The target is the contractile injection system tube protein N-terminal domain-containing protein from a Planctomycetota bacterium.

Target sequence: MQENLNELVKAELTHLDTLETVTVDWNPNKYTVSKRRQLTAAGMRGASPAPCEEHFSTQLFLDSTRRAPQERNLRELAQKLEGWMDADSAAGLPPRIVFLWGPFRFAGYIEQLDEEWVRFDPDGTPVRGFIQLQMRG

Starting binder sequence: MIFRVKGSEKEKLLVEIESKDSKETVEIDLKDYIDEDSRSIKDLLIKVLSKKFPGYKFKLLKNTGGMMEFEATN

The two are predicted to dock like this:
């Protein structure tokens, strides 16, 4: 079986405790990485640097229209990701999640998921949409 | 040889190593490798296994969503 020489590398989101992985149906158009360090008014010379706050955001594009019937309900996938926000470990901390796309990686916690569903099967099952993902490092 | 990799709490990997007449389980701390250059979790796990068990080549045989099974050859 031959590899497709033009095969697209797809973005993945992985739960680092379970190794469960969600692969996007379409790669993001963009992502944002931001770093912020809060400095005191006393200025740069005398302040000990605070740790940087790192944030990552992107849009997950999901389309289940070509999936098997039991995998078409994107709300089930969204509910899995919502569960990844919860502190369901013995230590009471949420799991770390890693976003991987080609040479880029960001490991942290999911802070926000905003769901937008734009296509539905006749019974109301969402089969296409977007999830706005925001993570903290 | 067959290597079965599962995730565990605190980002630990539980690796079951099965040969003809024996089974062995080792624990690997995934946190030590998360910054490795890789394009997928599968590739990352292959890198981890290759570093911990030098001399073997690893090929993914099966991924059941909670466990990845690799064939190790030398």
């Amino acid at each position: 079986m031959q590899e497709n020489l033009n095969e697209l590398v797809k973005a993945e989101l992985t739960h680092l405790d379970t190794l469960e992985t969600v692969t996007v149906d379409w790669n993001p158009n963009k992502y944002t990485v931001s770093k912020r360090r809060q400095l005191t008014a006393a200025g740069m010379r005398g302040a000990s640097p605070a740790p940087c706050e790192e944030h990552f955001s992107t849009q997950l594009f999901l389309d289940s229209t070509r999936r098997a019937p039991q995998e078409r309900n994107l709300r089930e996938l969204a509910q899995k990701l919502e569960g990844w926000m919860d502190a369901d470990s013995a230590a009471g901390l949420p799991p770390r999640i890693v976003f991987l796309w080609g040479p880029f990686r960001f490991a942290g916690y999911i802070e926000q998921l905003d769901e937008e569903w734009v296509r539905f099967d006749p019974d109301g099952t969402p089969v296409r949409g977007f999830i706005q993902l925001q993570m903290r490092g | 040889m067959i290597f079965r990799v599962k995730g565990s709490e605190k980002e630990k990997l539980l690796v079951e190593i099965e040969s003809k007449d024996s089974k062995e389980t080792v624990e690997i701390d995934l946190k030590d490798y998360i910054d490795e250059d890789s394009r997928s979790i599968k590739d990352l796990l292959i890198k981890v296994l290759s570093k911990k068990f030098p001399g073997y080549k690893f090929k993914l045989l099966k991924n059941t969503g909670g466990m990845m099974e690799f064939e190790a050859t030398n």

All structures and outcomes here are computer predictions, with nothing measured in a lab.

## Mutant 1: Ser40Asp

Ser40, in a binder loop, only grazes the target's Glu12 and Leu100. Aspartate here is predicted to diminish binding sharply, and no reliable pose emerges. A negative charge so close to target Glu12 may be repelled. The starting design remains the incumbent, the best design so far and the parent of the next mutant.

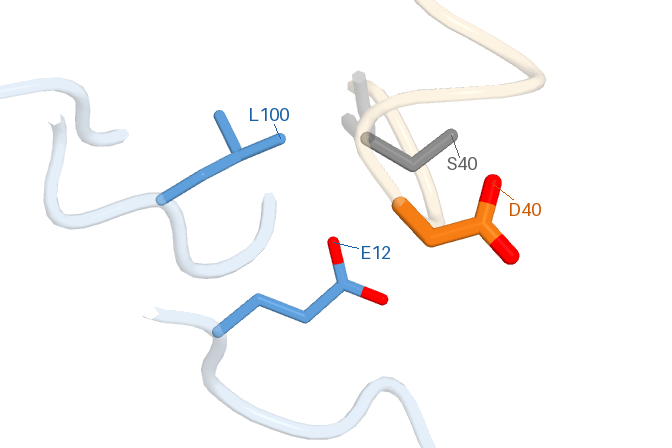
Ser40Asp, with the old side chain in gray, the new one in orange and target Glu12 and Leu100 in blue. The close-ups each come from a single predicted structure, whose polar contacts are dashed; a bond that most other predictions lack is treated as absent in the text.

## Mutant 2: Leu13Lys/Ser40Arg/Leu45Phe

The binder's strand residue Leu13 rests against target Leu19, which helix residue Leu45 just reaches, while Ser40 skims target Glu12 and Leu100. This mutant is a much poorer predicted binder, with an uncertain placement. Putting charged lysine against a leucine could contribute, but the three effects cannot be separated.

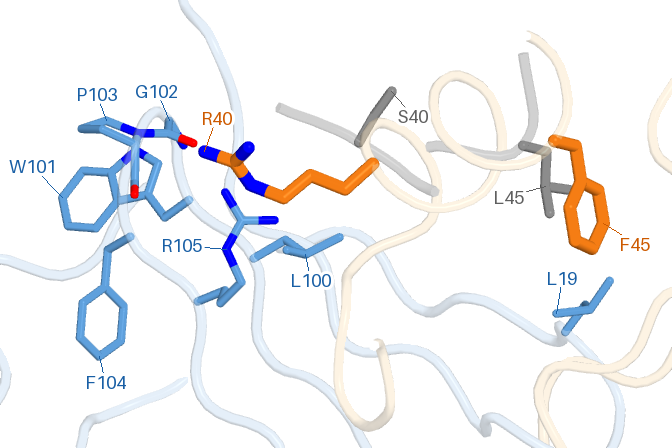
Ser40Arg and Leu45Phe, overlaid on the incumbent's pose, near target Leu19 and Leu100 through Arg105.

## Mutant 3: Glu11Gly/Asp35Gln/Arg39Ser

Glu11, on a binder strand, lies against target Leu16 and Arg96, forms a salt bridge with that arginine and hydrogen-bonds through its backbone to target Asp17. In a binder loop, Asp35 brushes target Arg105 and Arg39 leans on target Gly102. Together the mutations are predicted to diminish binding greatly, leaving no dependable pose. Loss of the Glu11 side chain is a plausible cause.

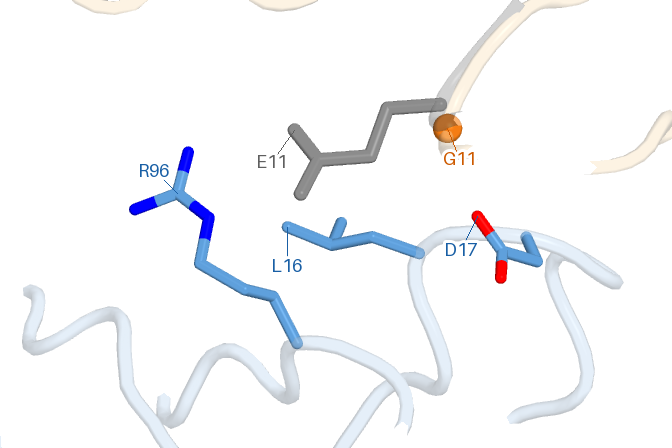
Glu11Gly, overlaid on the incumbent's pose, with target Leu16, Asp17 and Arg96.

## Mutant 4: Glu11Asn

Here only binder Glu11 changes, the partner of target Leu16, Asp17 and Arg96. The result is a far poorer predicted binder that cannot be placed with confidence. Asparagine is shorter and neutral, which suggests that glutamate's reach, its charge pairing with Arg96, or both are important.

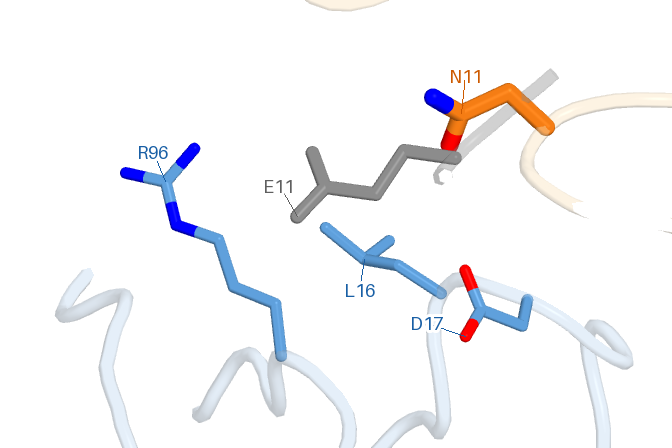
Glu11Asn beside target Leu16, Asp17 and Arg96.

## Mutant 5: Lys10Asn/Leu13Tyr/Ile41Phe

The backbone of binder loop residue Lys10 hydrogen-bonds to target Asp17, and Leu13 contacts target Leu19. Ile41, in the binder's helix, sits against target Thr14 and Leu19 while its backbone bonds to target Glu12. Predicted binding diminishes steeply, and the pose is unresolved. Two new rings near Leu19 might crowd each other, though no single mutation can be blamed.

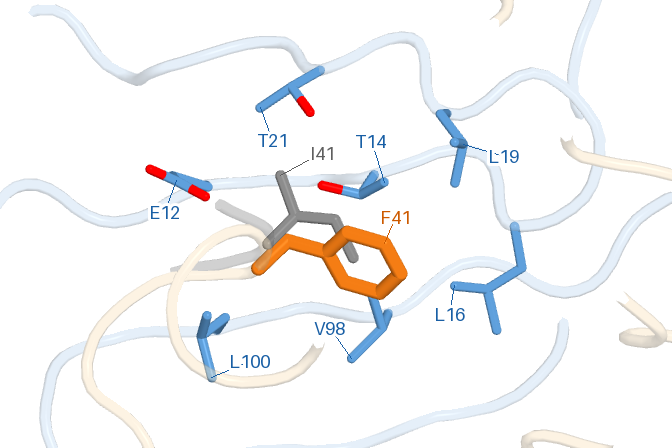
Ile41Phe among target Glu12, Thr14, Leu16, Leu19 and Val98.

## Mutant 6: Val5Ile/Leu30Ile/Glu36Pro

Binder strand residue Val5 lightly touches target Leu19, and loop residue Leu30 grazes target Leu16 and Leu19. Glu36, also in a loop, offers a backbone hydrogen bond to target Arg105. The combination makes a much poorer predicted binder with no trustworthy pose. Proline restricts the backbone and may bend the loop away from Arg105.

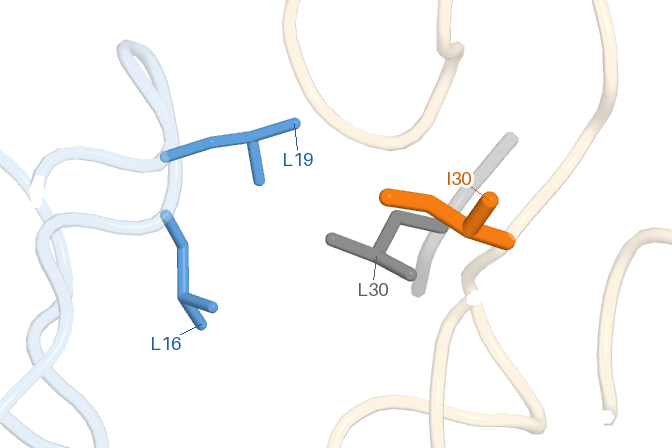
Leu30Ile, overlaid on the incumbent's pose, with target Leu16 and Leu19.

## Mutant 7: Glu9His/Leu13Ala/Arg39Phe

On the binder's strands, Glu9 just reaches target Asp17 and Leu13 covers target Leu19; in the loop, Arg39 meets target Gly102. These mutations are predicted to diminish binding severely, and the new contacts cannot be read reliably. Alanine may be too small to cover Leu19, although either companion mutation could also be responsible.

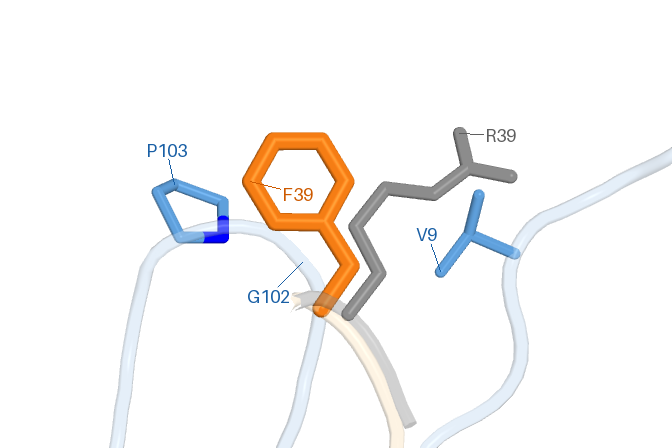
Arg39Phe near target Val9, Gly102 and Pro103.

## Mutant 8: Glu11Phe/Ile34Leu/Leu45Gln

Binder Glu11 pairs with target Arg96 and shares target Leu16 with loop residue Ile34, while Leu45 lies at the edge of target Leu19. The mutant is a far poorer predicted binder and finds no convincing pose. Phenylalanine cannot form the salt bridge, a possible explanation that also fits glycine and asparagine at position 11.

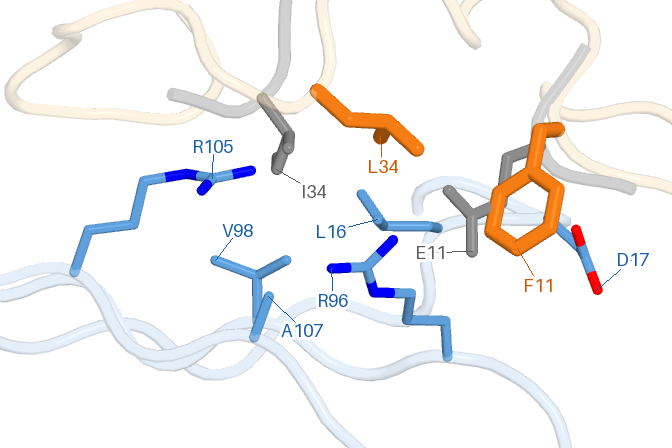
Glu11Phe and Ile34Leu with target Leu16, Asp17, Arg96, Val98 and Arg105.

## Mutant 9: Asn63Tyr

Asn63 sits on a binder strand and has no steady contact with the target. Tyrosine here is predicted to boost binding. It hydrogen-bonds to the backbone of target Leu19 and to target Thr21, probably because the longer side chain carries its hydroxyl across a gap that asparagine cannot span. This mutant becomes the incumbent, so Asn63Tyr is carried forward.

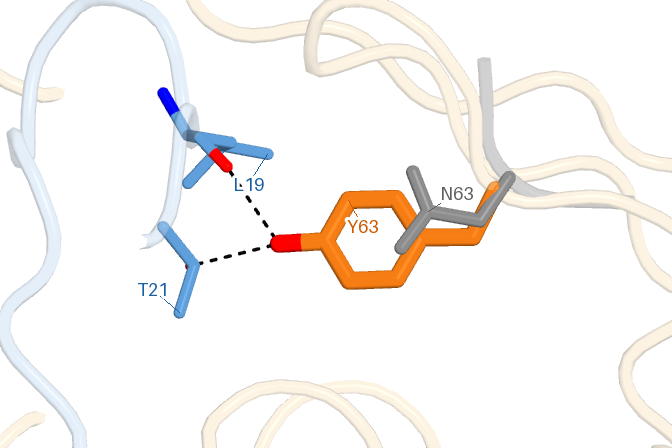
Asn63Tyr beside target Leu19 and Thr21.

## Mutant 10: Asp37Pro/Ser40Thr/Leu60Phe

In the binder's loop, Asp37 forms a salt bridge with target Arg105 and Ser40 skims target Glu12 and Leu100. Strand residue Leu60 has no consistent target partner. Binding is predicted to diminish greatly, with the pose left uncertain. Proline both removes the charge facing Arg105 and stiffens the loop, making it a reasonable suspect.

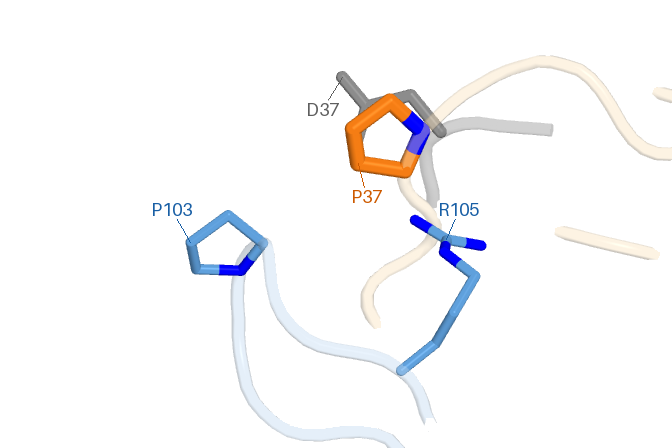
Asp37Pro, overlaid on the incumbent's pose, with target Pro103 and Arg105.

## Mutant 11: Lys6Tyr/Ile41Arg/Gly66Phe

Binder strand residue Lys6 brushes target Leu19, and loop residue Gly66 brushes target Thr18, Leu19 and Glu20. In this incumbent, Ile41 rests on target Thr14 and keeps its backbone bond to target Glu12. A much poorer predicted binder results, without a reliable placement. Arginine's charge may suit the largely nonpolar surroundings of position 41 badly, but it is not tested alone.

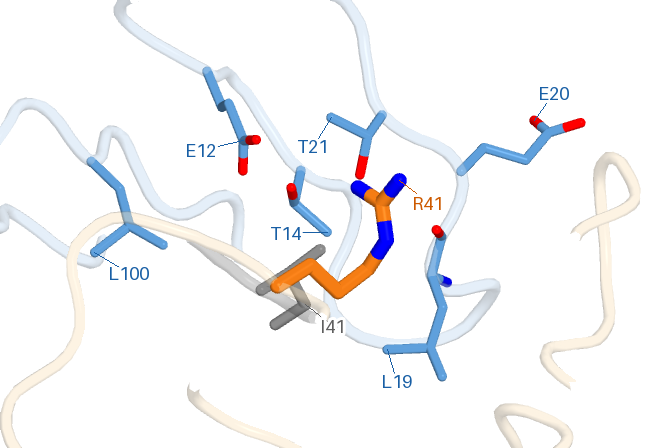
Ile41Arg, overlaid on the incumbent's pose, with target Glu12, Thr14, Leu19 and Leu100.

## Mutant 12: Ile41Phe

This mutation changes only binder Ile41, with its side chain on target Thr14 and its backbone bonded to target Glu12. It is predicted to diminish binding sharply. No dependable pose is available to explain why; perhaps the larger ring is hard to accommodate among the binder's present side chains.

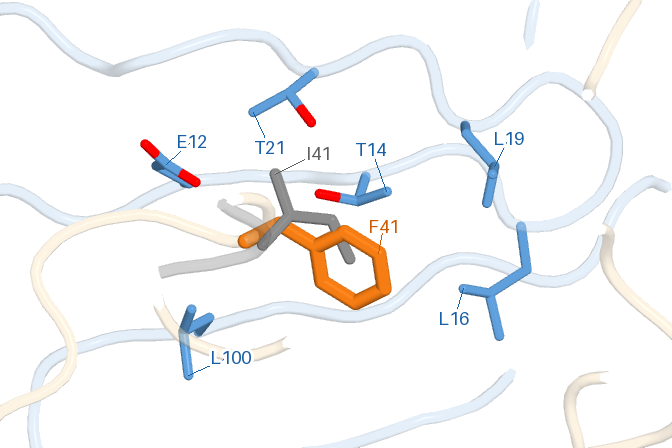
Ile41Phe near target Glu12, Thr14, Leu16, Leu19, Thr21 and Leu100.

## Mutant 13: Leu13Val/Asp35Ser/Glu36Met

Binder Leu13 lies against target Leu19, while Asp35 grazes target Arg105 and the Glu36 backbone bonds to it. The mutant is a far poorer predicted binder. All three replacements keep those contacts, so the contacts do not explain the drop. Removing two negative charges near Arg105 is one possibility, and valine's shorter reach is another.

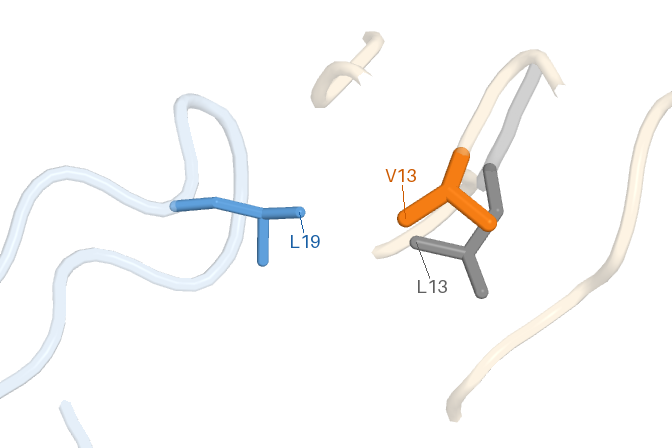
Leu13Val beside target Leu19.

## Mutant 14: Ile34Tyr/Glu36Asp/Leu45Val

Binder Ile34 presses on target Leu16, Glu36 bonds through its backbone to target Arg105, and Leu45 just reaches target Leu19. This set is predicted to diminish binding. Asp36 and Val45 behave like their predecessors, but Tyr34 trades the Leu16 contact for a backbone bond to Arg105, and binder Asp37 loses its salt bridge to that arginine. The new bond probably does not repay those losses.

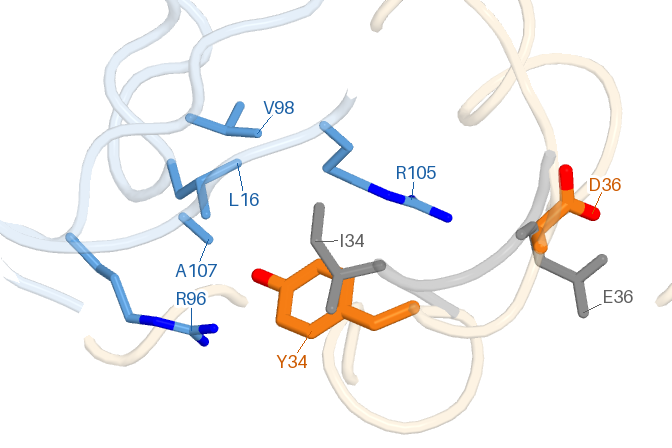
Ile34Tyr and Glu36Asp with target Leu16, Arg96, Val98 and Arg105.

## Mutant 15: Gly7Phe/Lys10Gly/Tyr63Ser

Binder strand residue Gly7 skims target Asp17, Thr18 and Leu19, the Lys10 backbone bonds to Asp17, and Tyr63 bonds to target Leu19 and Thr21. The outcome is a poorer predicted binder with a shifted pose. Phe7 settles on target Leu16 and Leu19, the Gly10 backbone bonds to target Arg96, and Ser63 makes no lasting contact.

Elsewhere, binder Glu11 gains a salt bridge with target Arg105 and a contact with Ala107, and the binder's Leu30 backbone also bonds to Arg105. However, Glu11 leaves Leu16, and both it and binder Ser8 lose their backbone bonds to Asp17. The bonds along target Asp17 to Thr21 seem worth more than their replacements.

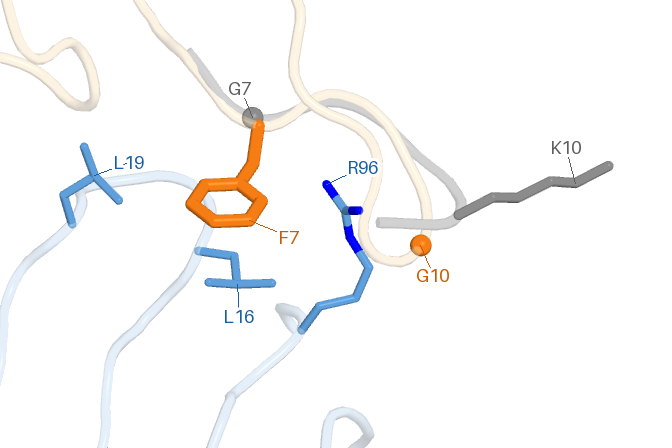
Gly7Phe and Lys10Gly with target Leu16, Leu19 and Arg96, the incumbent overlaid on the mutant's pose.

## Mutant 16: Ile41Phe/Lys42Ser/Met68Arg

Binder Ile41 contacts target Thr14 and Glu12, whereas its helix neighbor Lys42 and strand residue Met68 have no steady target partners. The three mutations are predicted to boost binding strongly.

Phe41 keeps the backbone bond to Glu12 and spreads over target Thr14, Leu16, Leu19 and Val98, a mostly nonpolar patch suited to an aromatic ring. Ser42 makes no steady contact. Arg68 takes over the hydrogen bonds to the Leu19 backbone and to target Thr21, while binder Tyr63 switches to the Thr21 backbone. Binder Ile34 gains a contact with Val98, and Arg39 loses its contact with target Gly102.

Since Ile41Phe alone sharply diminishes predicted binding, the ring appears to need one or both companions. Arg68 may steady a pose in which it fits, or Ser42 may give the helix room to adjust, but neither is tested separately. This mutant becomes the incumbent, with all three mutations joining Asn63Tyr.

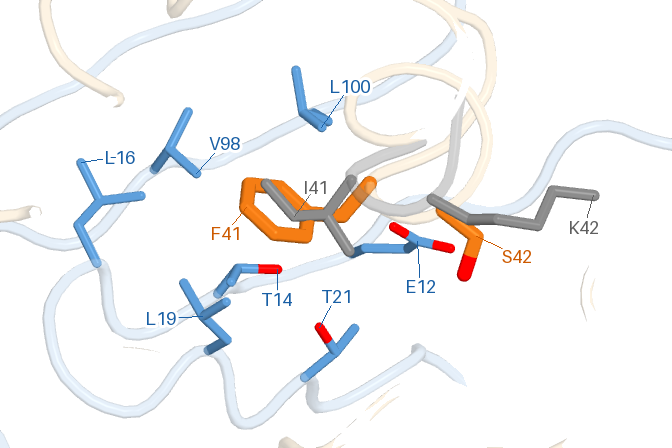
Ile41Phe and Lys42Ser with target Glu12, Thr14, Leu16, Leu19 and Val98.

## Mutant 17: Lys59Leu

Lys59, on the same binder strand as Tyr63, does not regularly touch the target. With leucine there, predicted binding is essentially unchanged. Leu59 makes no steady contact either, which likely explains why losing the charge matters so little. The incumbent stays.

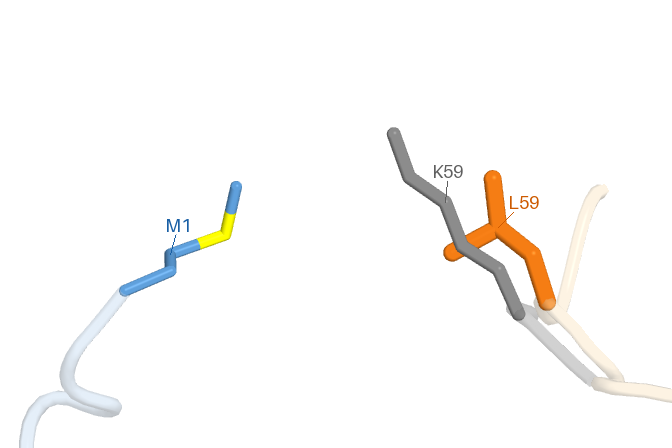
Lys59Leu with target Met1.

## Mutant 18: Gly65Asn

Gly65, in a binder loop, lightly touches target Thr18. The mutant is about as good a predicted binder as the incumbent. Asn65 brushes target Glu20 as well as Thr18, apparently too lightly to matter, and the mutation is not kept.

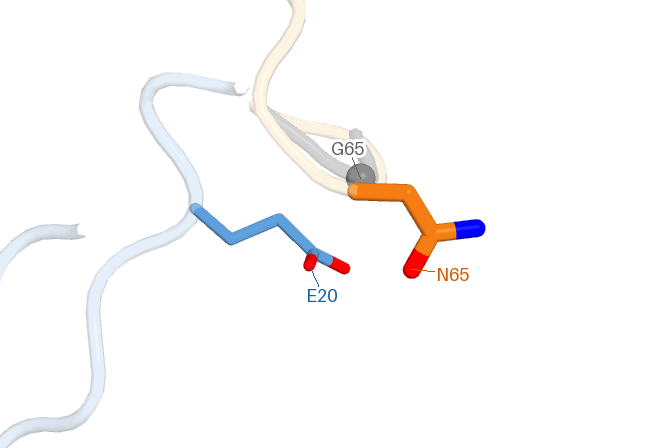
Gly65Asn near target Glu20.

## What the target wants

The best design is mutant 16, which carries Ile41Phe/Lys42Ser/Asn63Tyr/Met68Arg. It is a far better predicted binder than the starting design, and its interface is modelled with confidence.

Final binder sequence: MIFRVKGSEKEKLLVEIESKDSKETVEIDLKDYIDEDSRSFSDLLIKVLSKKFPGYKFKLLKYTGGMREFEATN

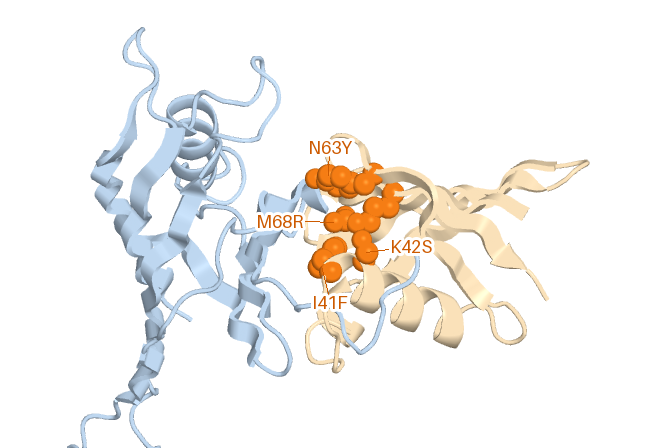
The final complex, with the target in pale blue, the binder in pale orange and the side chains of Ile41Phe/Lys42Ser/Asn63Tyr/Met68Arg as orange spheres.

The predictions favor nonpolar cover for the target's Thr14, Leu16, Leu19 and Val98, supplied by the binder's Leu13, Leu30, Ile34 and Phe41. Phenylalanine at 41 is favored only in the company of Lys42Ser/Met68Arg, so a mutation rejected alone can still belong in a better combination.

Around that patch, they favor acidic side chains at binder positions 11 and 37, paired with target Arg96 and Arg105, and long hydrogen-bonding side chains, Tyr63 and Arg68, reaching the target's Leu19 to Thr21 strand. The binder's backbone also takes part: positions 8, 10 and 11 bond to target Asp17, 35 and 36 to Arg105, and 41 to Glu12.

The clearest things to avoid are replacing binder Glu11 with a neutral residue and placing aspartate at 40, near target Glu12. Prolines at binder positions 36 or 37, replacements of Leu13 and arginine at 41 also look unfavorable, though that evidence comes only from combined mutations.